The target was an ATP-binding protein from Actinomycetes, possibly a single domain of it. Its site combined helices, which carried charged and nonpolar side chains, with neighbouring loops containing proline and arginine.

Target sequence: MTRYRDRRGVKRLRLPAVLDSLDQVVAFVADIAHSSGLSGTRHRRLRLAVEEFVTNIVTHGFNGGAVDGELELLGGVEPDCVWLMLVDRGPPFDPNTISRPADLDMPLVQRRPGGLGLFLARNAADQIVYEHSGGCNCTTIVINRR

The starting design was a 70-residue minibinder: NERIEDLVEKFNEILKGPDPEEVAERLEELMVDFVESLDEDEVENPEMMEILFQLFEELRRYFREILREQ

Structure prediction before any mutation:
């Protein structure tokens, strides 16, 4: 998990965990996709997944918890894949527990907008690796290069 | 695939509506209904999923560019 954080050649960006940071997030994703030669489709999938997970982090987490402070993005290119890691100190949430929108659709009294986005984001990535330790969520989104 | 083509057609028709908040709500509802109807084989269909990703990005763009102009 954390081995990607320490490798040379890893690009890194720290941002306030706010919606205004999304333009910089999208630019960071584009930079990673360009330097790795990702196709338009794979670039779109990476952008969709990262943007959606970031949006959920900055709008108070996945289950109504507040998330204050910083968001850190790390990105790297491997022979077989491109990866992007999101680091935040919000409430624990493992994206791999999302299987279908129905799993995110609560009874009418608890219904939340955005469950569609989380479902699609999870399915856009080829792999999502999640770890919660030391008070941090580390979510790594992996897109295959070929 | 006639199901995904029908979805795209309905999506584009709803986009023409005059009220941005109603358009956004109807588009989200349309996509949620479609995705909830998918079986396991359809979720693994890369062509269908790619169209869904494209429609969702269009919906997200609609939300960000039109509705956020307060």
């Amino acid at each position: 998990m954390t081995r990607y954080r320490d490798r040379r050649g890893v690009k890194r960006l720290r941002l306030p965990a706010v919606l205004d940071s999304l333009d910089q997030v999208v630019a960071f994703v584009a930079d990673i996709a360009h330097s790795s030669g990702l196709s338009g489709t794979r670039h779109r999938r990476l952008r969709l997944a990262v943007e959606e997970f970031v949006t959920n982090i900055v709008t108070h987490g996945f289950n109504g918890g507040a998330v204050d402070g910083e968001l850190e993005l790390l990105g790297g290119v491997e022979p077989d894949c491109v990866w992007l890691m999101l680091v935040d100190r919000g409430p624990p949430f493992d994206p791999n527990t999302i299987s279908r929108p129905a799993d995110l659709d609560m009874p009418l009294v608890q219904r939340r907008p955005g469950g569609l986005g989380l479902f699609l984001a999870r399915n856009a990535a080829d792999q999502i690796v999640y770890e919660h330790s030391g008070g941090c969520n580390c979510t790594t989104i992996v897109i295959n290069r070929r | 695939n006639e199901r995904i083509e029908d979805l795209v057609e309905k999506f584009n028709e709803i986009l023409k509506g005059p009220d941005p908040e109603e358009v956004a709500e109807r588009l989200e509802e349309l996509m949620v209904d479609f995705v909830e109807s998918l079986d396991e084989d359809e979720v693994e269909n890369p062509e269908m999923m790619e169209i869904l990703f494209q429609l969702f990005e269009e919906l997200r763009r609609y939300f960000r560019e039109i509705l956020r102009e307060q």

The binder's second helix lay against target Pro101, Leu116 and Phe119, and its fourth ran past Arg44, Leu48, Glu51 and Leu120. All structures and effects described here were computed, not measured. Each step added binder mutations to the template, the best design up to that point.

## Step 1: Phe53Tyr and Gln54Glu

Together, Phe53Tyr and Gln54Glu increased predicted affinity, and both entered the template. The ring at binder position 53 still packed against target Arg45, Leu48, Leu120 and Ala124, while its new hydroxyl allowed hydrogen bonds to Asn123 and the backbone of Asn123 and Ala124. Binder Glu54 only grazed target Arg44, so the tyrosine seemed the likelier contributor.

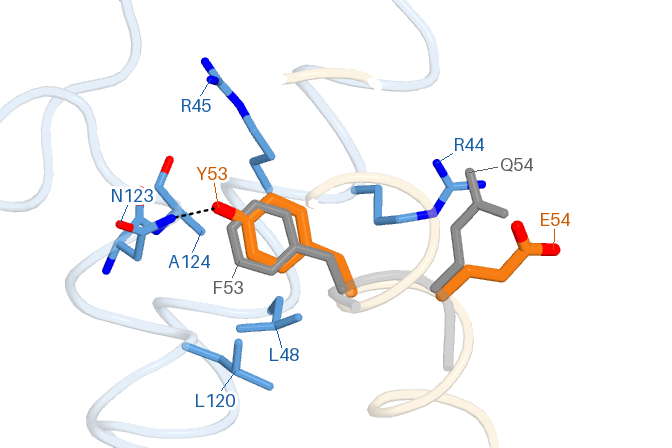
Phe53Tyr and Gln54Glu near target Arg44, Leu48 and Asn123, with old side chains gray, new ones orange and target residues blue. These views use one predicted model apiece and draw its polar contacts as dashes; only those that persist from model to model count as bonds in the text.

## Step 2: Glu57Ile and Arg64Ile

Glu57Ile with Arg64Ile left predicted affinity essentially unchanged, and the template stood. Binder position 57 exchanged salt bridges to target Arg44 and Arg47 for packing against Arg44 and Leu48. Position 64 traded bridges to target Asp23 and Glu51 for contact with Leu22. The packing, and new binder salt bridging from Glu36 to target Arg111, may have offset the losses.

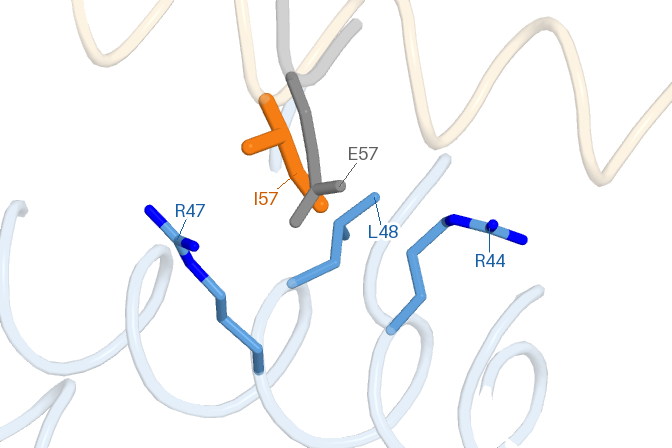
Glu57Ile beside target Arg44, Arg47 and Leu48.

## Step 3: Val35Leu and Tyr53Ile

Predicted affinity decreased sharply with Val35Leu and Tyr53Ile. Binder Ile53 reached only target Arg44 and Leu48, forfeiting the tyrosine's hydrogen bonds and much of its packing. Binder Leu35 gained target Leu120 but lost Pro101 and a backbone hydrogen bond to Arg100. Either change could have been costly.

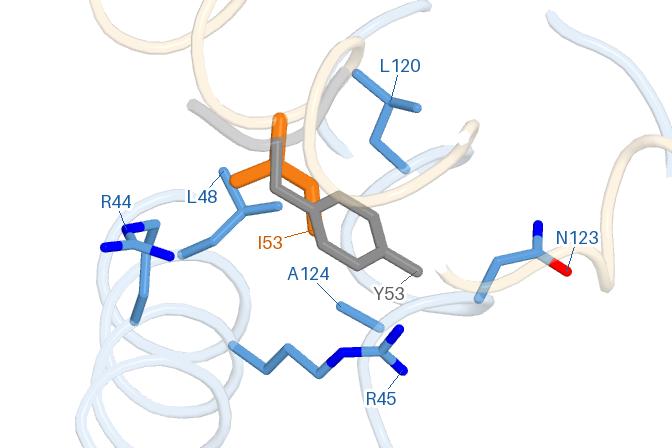
Tyr53Ile among target Arg45, Leu48, Leu120 and Asn123.

## Step 4: Glu36Leu, Glu50Gln and Glu57Leu

Combining Glu36Leu, Glu50Gln and Glu57Leu caused a large decrease in predicted affinity. Binder positions 50 and 57 both lost their salt bridges, leaving target Arg44 and Arg47 without those acidic partners. Packing by binder Leu36 on target Pro101, and by Leu57 on Leu48, apparently could not compensate.

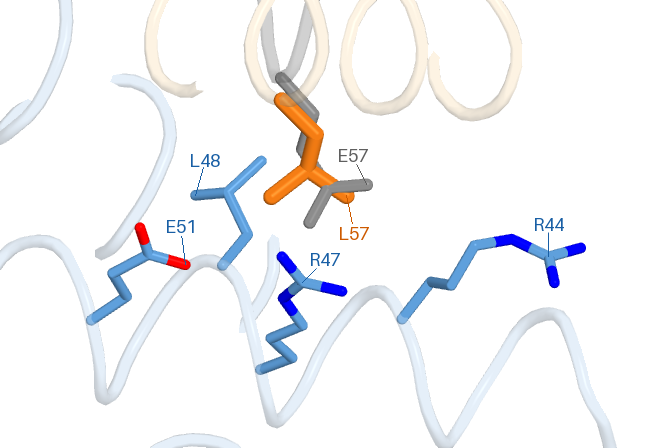
Glu57Leu near target Arg44, Arg47, Leu48 and Glu51.

## Step 5: Glu28Lys and Val43Tyr

Glu28Lys and Val43Tyr decreased predicted affinity. Both binder positions had been marginal to the interface, and both gained packing, Lys28 with target Pro113 and Tyr43 with Phe119. The contacts did not explain the decrease.

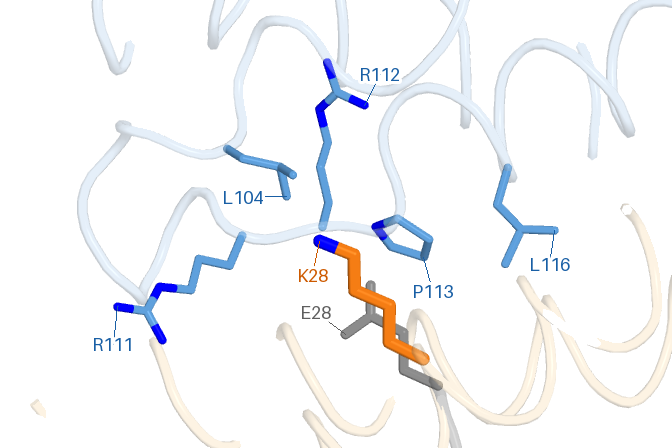
Glu28Lys near target Arg111, Arg112, Pro113 and Leu116.

## Step 6: Glu54Trp, Phe56Met and Arg60Ser

No appreciable change in predicted affinity followed Glu54Trp, Phe56Met and Arg60Ser, so none was retained. Binder Met56, flexible and nonpolar, preserved the phenylalanine's packing against target Leu48, Leu116, Gly117 and Leu120. Binder Ser60 replaced a salt bridge to target Glu52 with a hydrogen bond, and Trp54 remained peripheral.

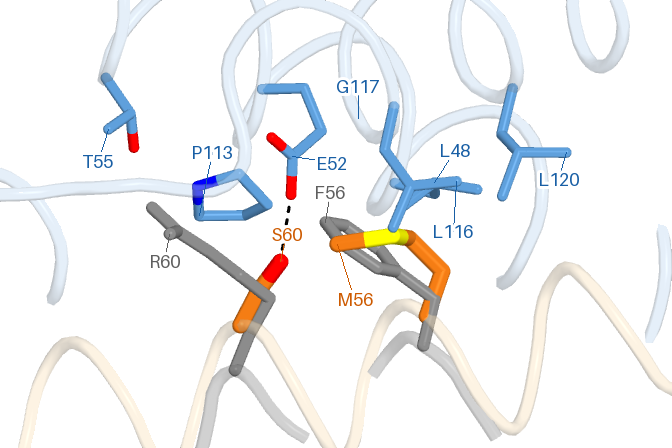
Phe56Met and Arg60Ser facing target Leu48, Glu52, Leu116 and Leu120.

## Step 7: Val35Ile and Phe56Leu

With Val35Ile and Phe56Leu, predicted affinity decreased steeply. Unlike methionine, leucine at binder position 56 lost target Leu116 and Gly117, suggesting that its shorter, branched side chain could not span this surface. Binder Ile35 kept the valine's packing but not its backbone bond to target Arg100, and Tyr53 lost a hydrogen bond to target Asn123.

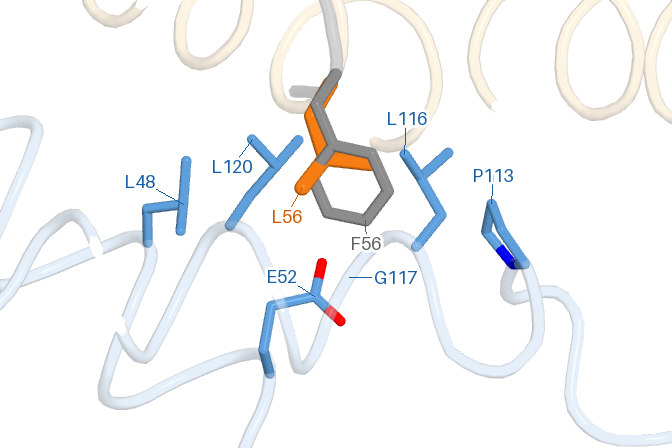
Phe56Leu among target Leu48, Glu52, Leu116, Gly117 and Leu120.

## Step 8: Glu28Tyr and Glu50Val

The pair Glu28Tyr and Glu50Val greatly decreased predicted affinity. The variant could not be placed reliably on the target, so its contacts were unknown. Valine could not have maintained the salt bridge from binder Glu50 to target Arg44, which offered one possible explanation.

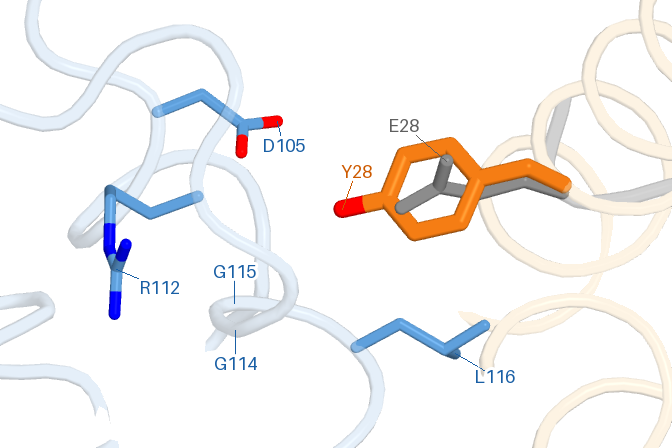
Glu28Tyr, laid onto the template's pose, near target Asp105, Arg112 and Leu116.

## Step 9: Val32Trp and Tyr53Asn

A large decrease in predicted affinity accompanied Val32Trp and Tyr53Asn, and the binding arrangement was again uncertain. Asparagine at binder position 53 presumably lacked the ring's reach and packing surface, while tryptophan may have been too bulky where Val32 had met target Leu116.

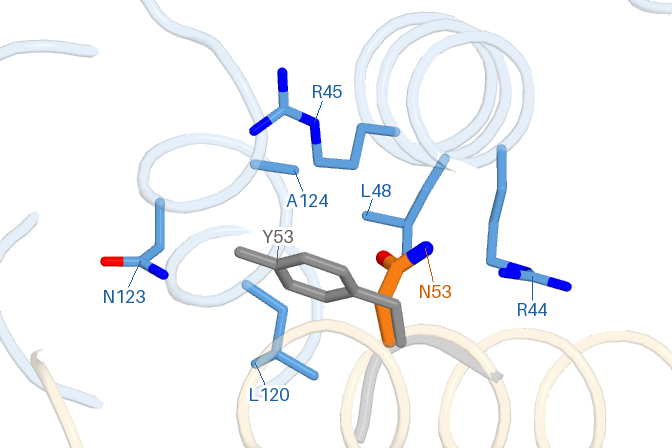
Tyr53Asn, laid onto the template's pose, near target Leu48, Leu120 and Asn123.

## Step 10: Glu54Thr and Glu57Arg

Glu54Thr and Glu57Arg decreased predicted affinity markedly. Binder Arg57 lost the salt bridges to target Arg44 and Arg47 and scarcely reached Arg44, consistent with repulsion between positive charges. Binder Thr54 gave up only a faint contact.

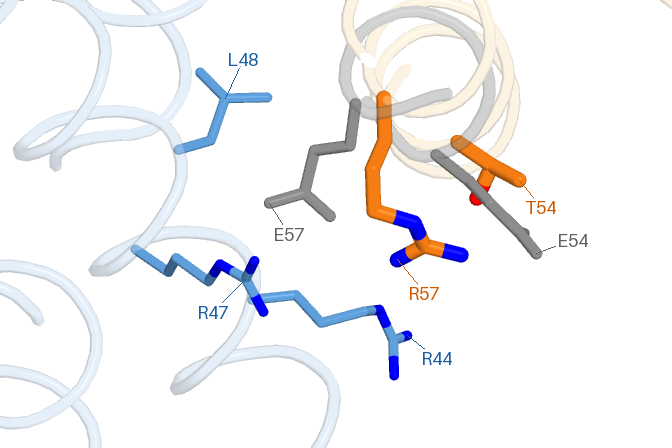
Glu54Thr and Glu57Arg beside target Arg44, Arg47 and Leu48.

## Step 11: Glu28Tyr, Glu50Asp and Phe63Ile

Predicted affinity increased with Glu28Tyr, Glu50Asp and Phe63Ile, and all three joined the template. Binder Tyr28 packed against target Leu104, Arg111 and Leu116, where glutamate had made little contact. Binder Asp50 kept the negative charge, moving its salt bridge from target Arg44 to Arg45, while position 63 had no stable contact before or after. Tyr28 was therefore tolerated here, pointing to Val50 as the likelier liability in step 8.

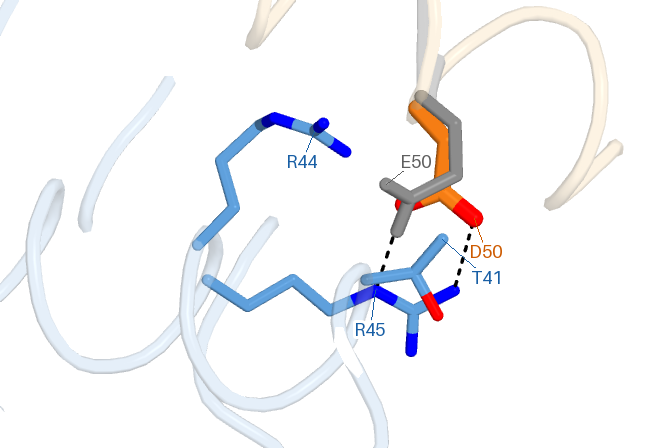
Glu50Asp near target Thr41, Arg44 and Arg45.

## Step 12: Glu25Arg and Glu57Arg

Introducing Glu25Arg and Glu57Arg decreased predicted affinity substantially. Binder position 25 lost its salt bridge to target Arg111, and position 57 lost all steady contact, including its bridges to Arg44 and Arg47. Both reversals set arginine against arginine, which probably outweighed the salt bridges that binder Glu36 and Glu54 gained.

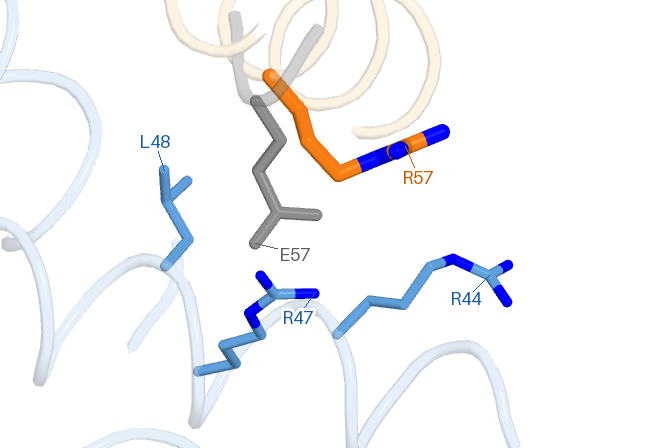
Glu57Arg opposite target Arg44, Arg47 and Leu48.

## Step 13: Glu25Ala, Glu36Ile and Leu67Ile

After Glu25Ala, Glu36Ile and Leu67Ile, predicted affinity stayed about level, and the template was kept. Binder Ala25 gave up the salt bridge to target Arg111, suggesting that it was dispensable. Binder Ile36 brushed target Val109 instead of Pro101, and Ile67 lost a faint contact with Val109.

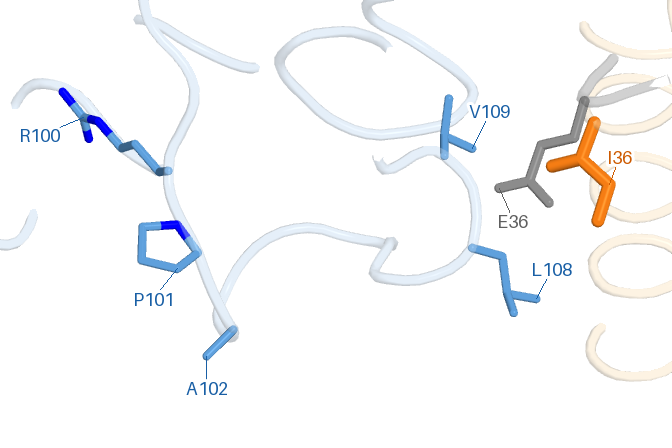
Glu36Ile near target Arg100, Pro101 and Val109.

## Step 14: Glu36Asn and Leu67Glu

Glu36Asn with Leu67Glu increased predicted affinity, giving a new template. Binder Asn36 lay only lightly against target Arg100, Pro101 and Ala102, and Glu67 made no lasting contact. Elsewhere, hydrogen bonds appeared from binder Tyr28 to the target's Leu116 backbone, and from the binder backbone at Leu38 and Val43 to target Arg100 and Asn123, respectively. The benefit may thus have been indirect.

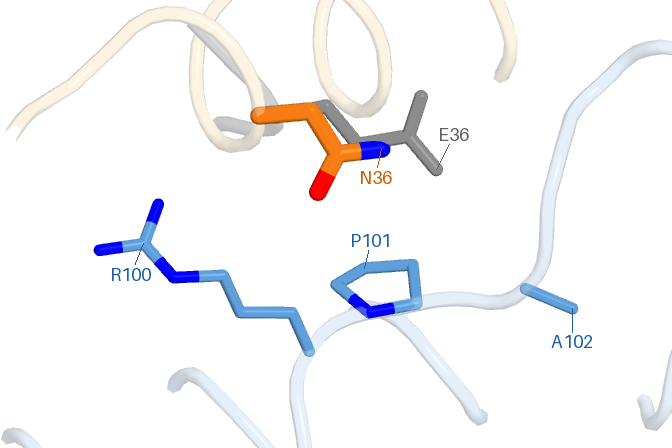
Glu36Asn alongside target Arg100, Pro101 and Ala102.

## Step 15: Met49Gln and Arg64Leu

Predicted affinity decreased considerably with Met49Gln and Arg64Leu. Binder Leu64 lost the salt bridge to target Glu51 and, unlike isoleucine in step 2, found no replacement packing. Binder Gln49 lost a slight contact with target Leu120, and both Val43 and Tyr53 lost hydrogen bonding to target Asn123, which may have added to the cost.

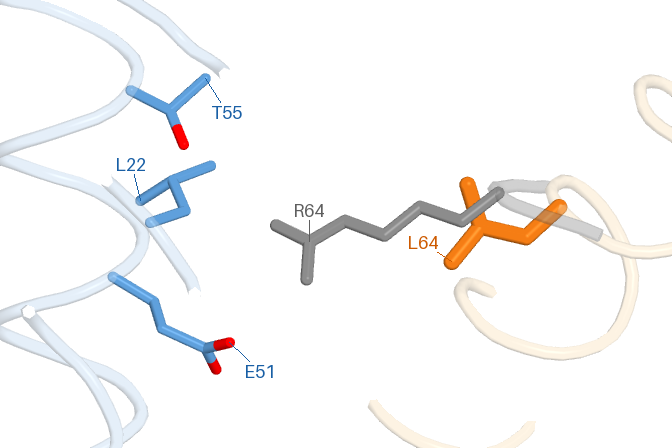
Arg64Leu near target Leu22, Glu51 and Thr55.

## Step 16: Leu38Glu and Arg64Asn

Leu38Glu and Arg64Asn produced a pronounced decrease in predicted affinity. Binder Asn64, short and uncharged, no longer reached target Glu51, and Glu38 lost the backbone hydrogen bond to target Arg100. Bonds from binder Val43 and Tyr53 to target Asn123 also disappeared, so the decrease could not be assigned to a single loss.

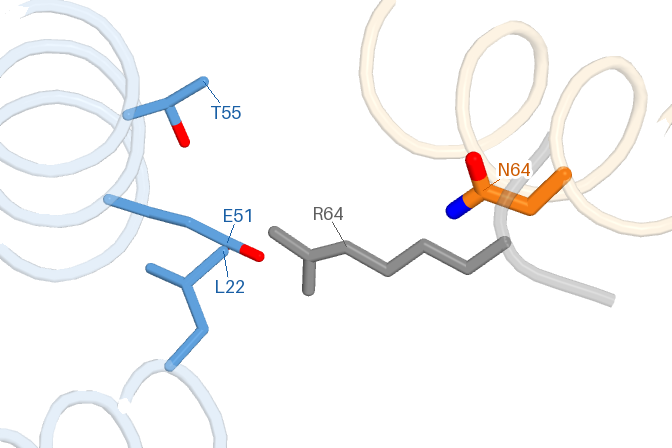
Arg64Asn near target Leu22, Glu51 and Thr55.

## The resulting design

The best design was that of step 14, carrying Glu28Tyr, Glu36Asn, Glu50Asp, Phe53Tyr, Gln54Glu, Phe63Ile and Leu67Glu. Its predicted affinity was far above that of the starting design, and its interface was modelled with confidence.

Final sequence: NERIEDLVEKFNEILKGPDPEEVAERLYELMVDFVNSLDEDEVENPEMMDILYELFEELRRYIREIEREQ

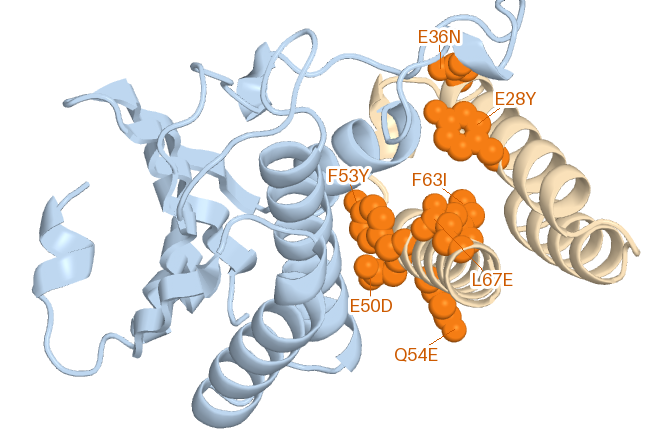
The final complex, with the target pale blue, the binder pale orange and side chains that differ from the start as orange spheres.

Because mutations were always combined, the preferences of individual positions remained inferences. The predictions favored a binder that covered the target's Leu48, Leu116 and Leu120 surface, with tyrosine at position 53 to pack and hydrogen-bond near target Asn123, and phenylalanine, or perhaps methionine, at 56. On the binder's second helix, they favored Tyr28 against target Leu116 and compact valines at 32 and 35.

Around this core, the predictions favored complementary charge: acidic binder residues at 50 and 57 facing target Arg44, Arg45 and Arg47, and arginines at 60 and 64 facing Glu51 and Glu52, although serine was tolerated at 60. They disfavored arginine at binder position 57, loss of the acid at 50, removal of the ring at 53, leucine at 56, larger side chains at 32 or 35, and surrendering the salt bridges at 57 or 64 without compensating contacts.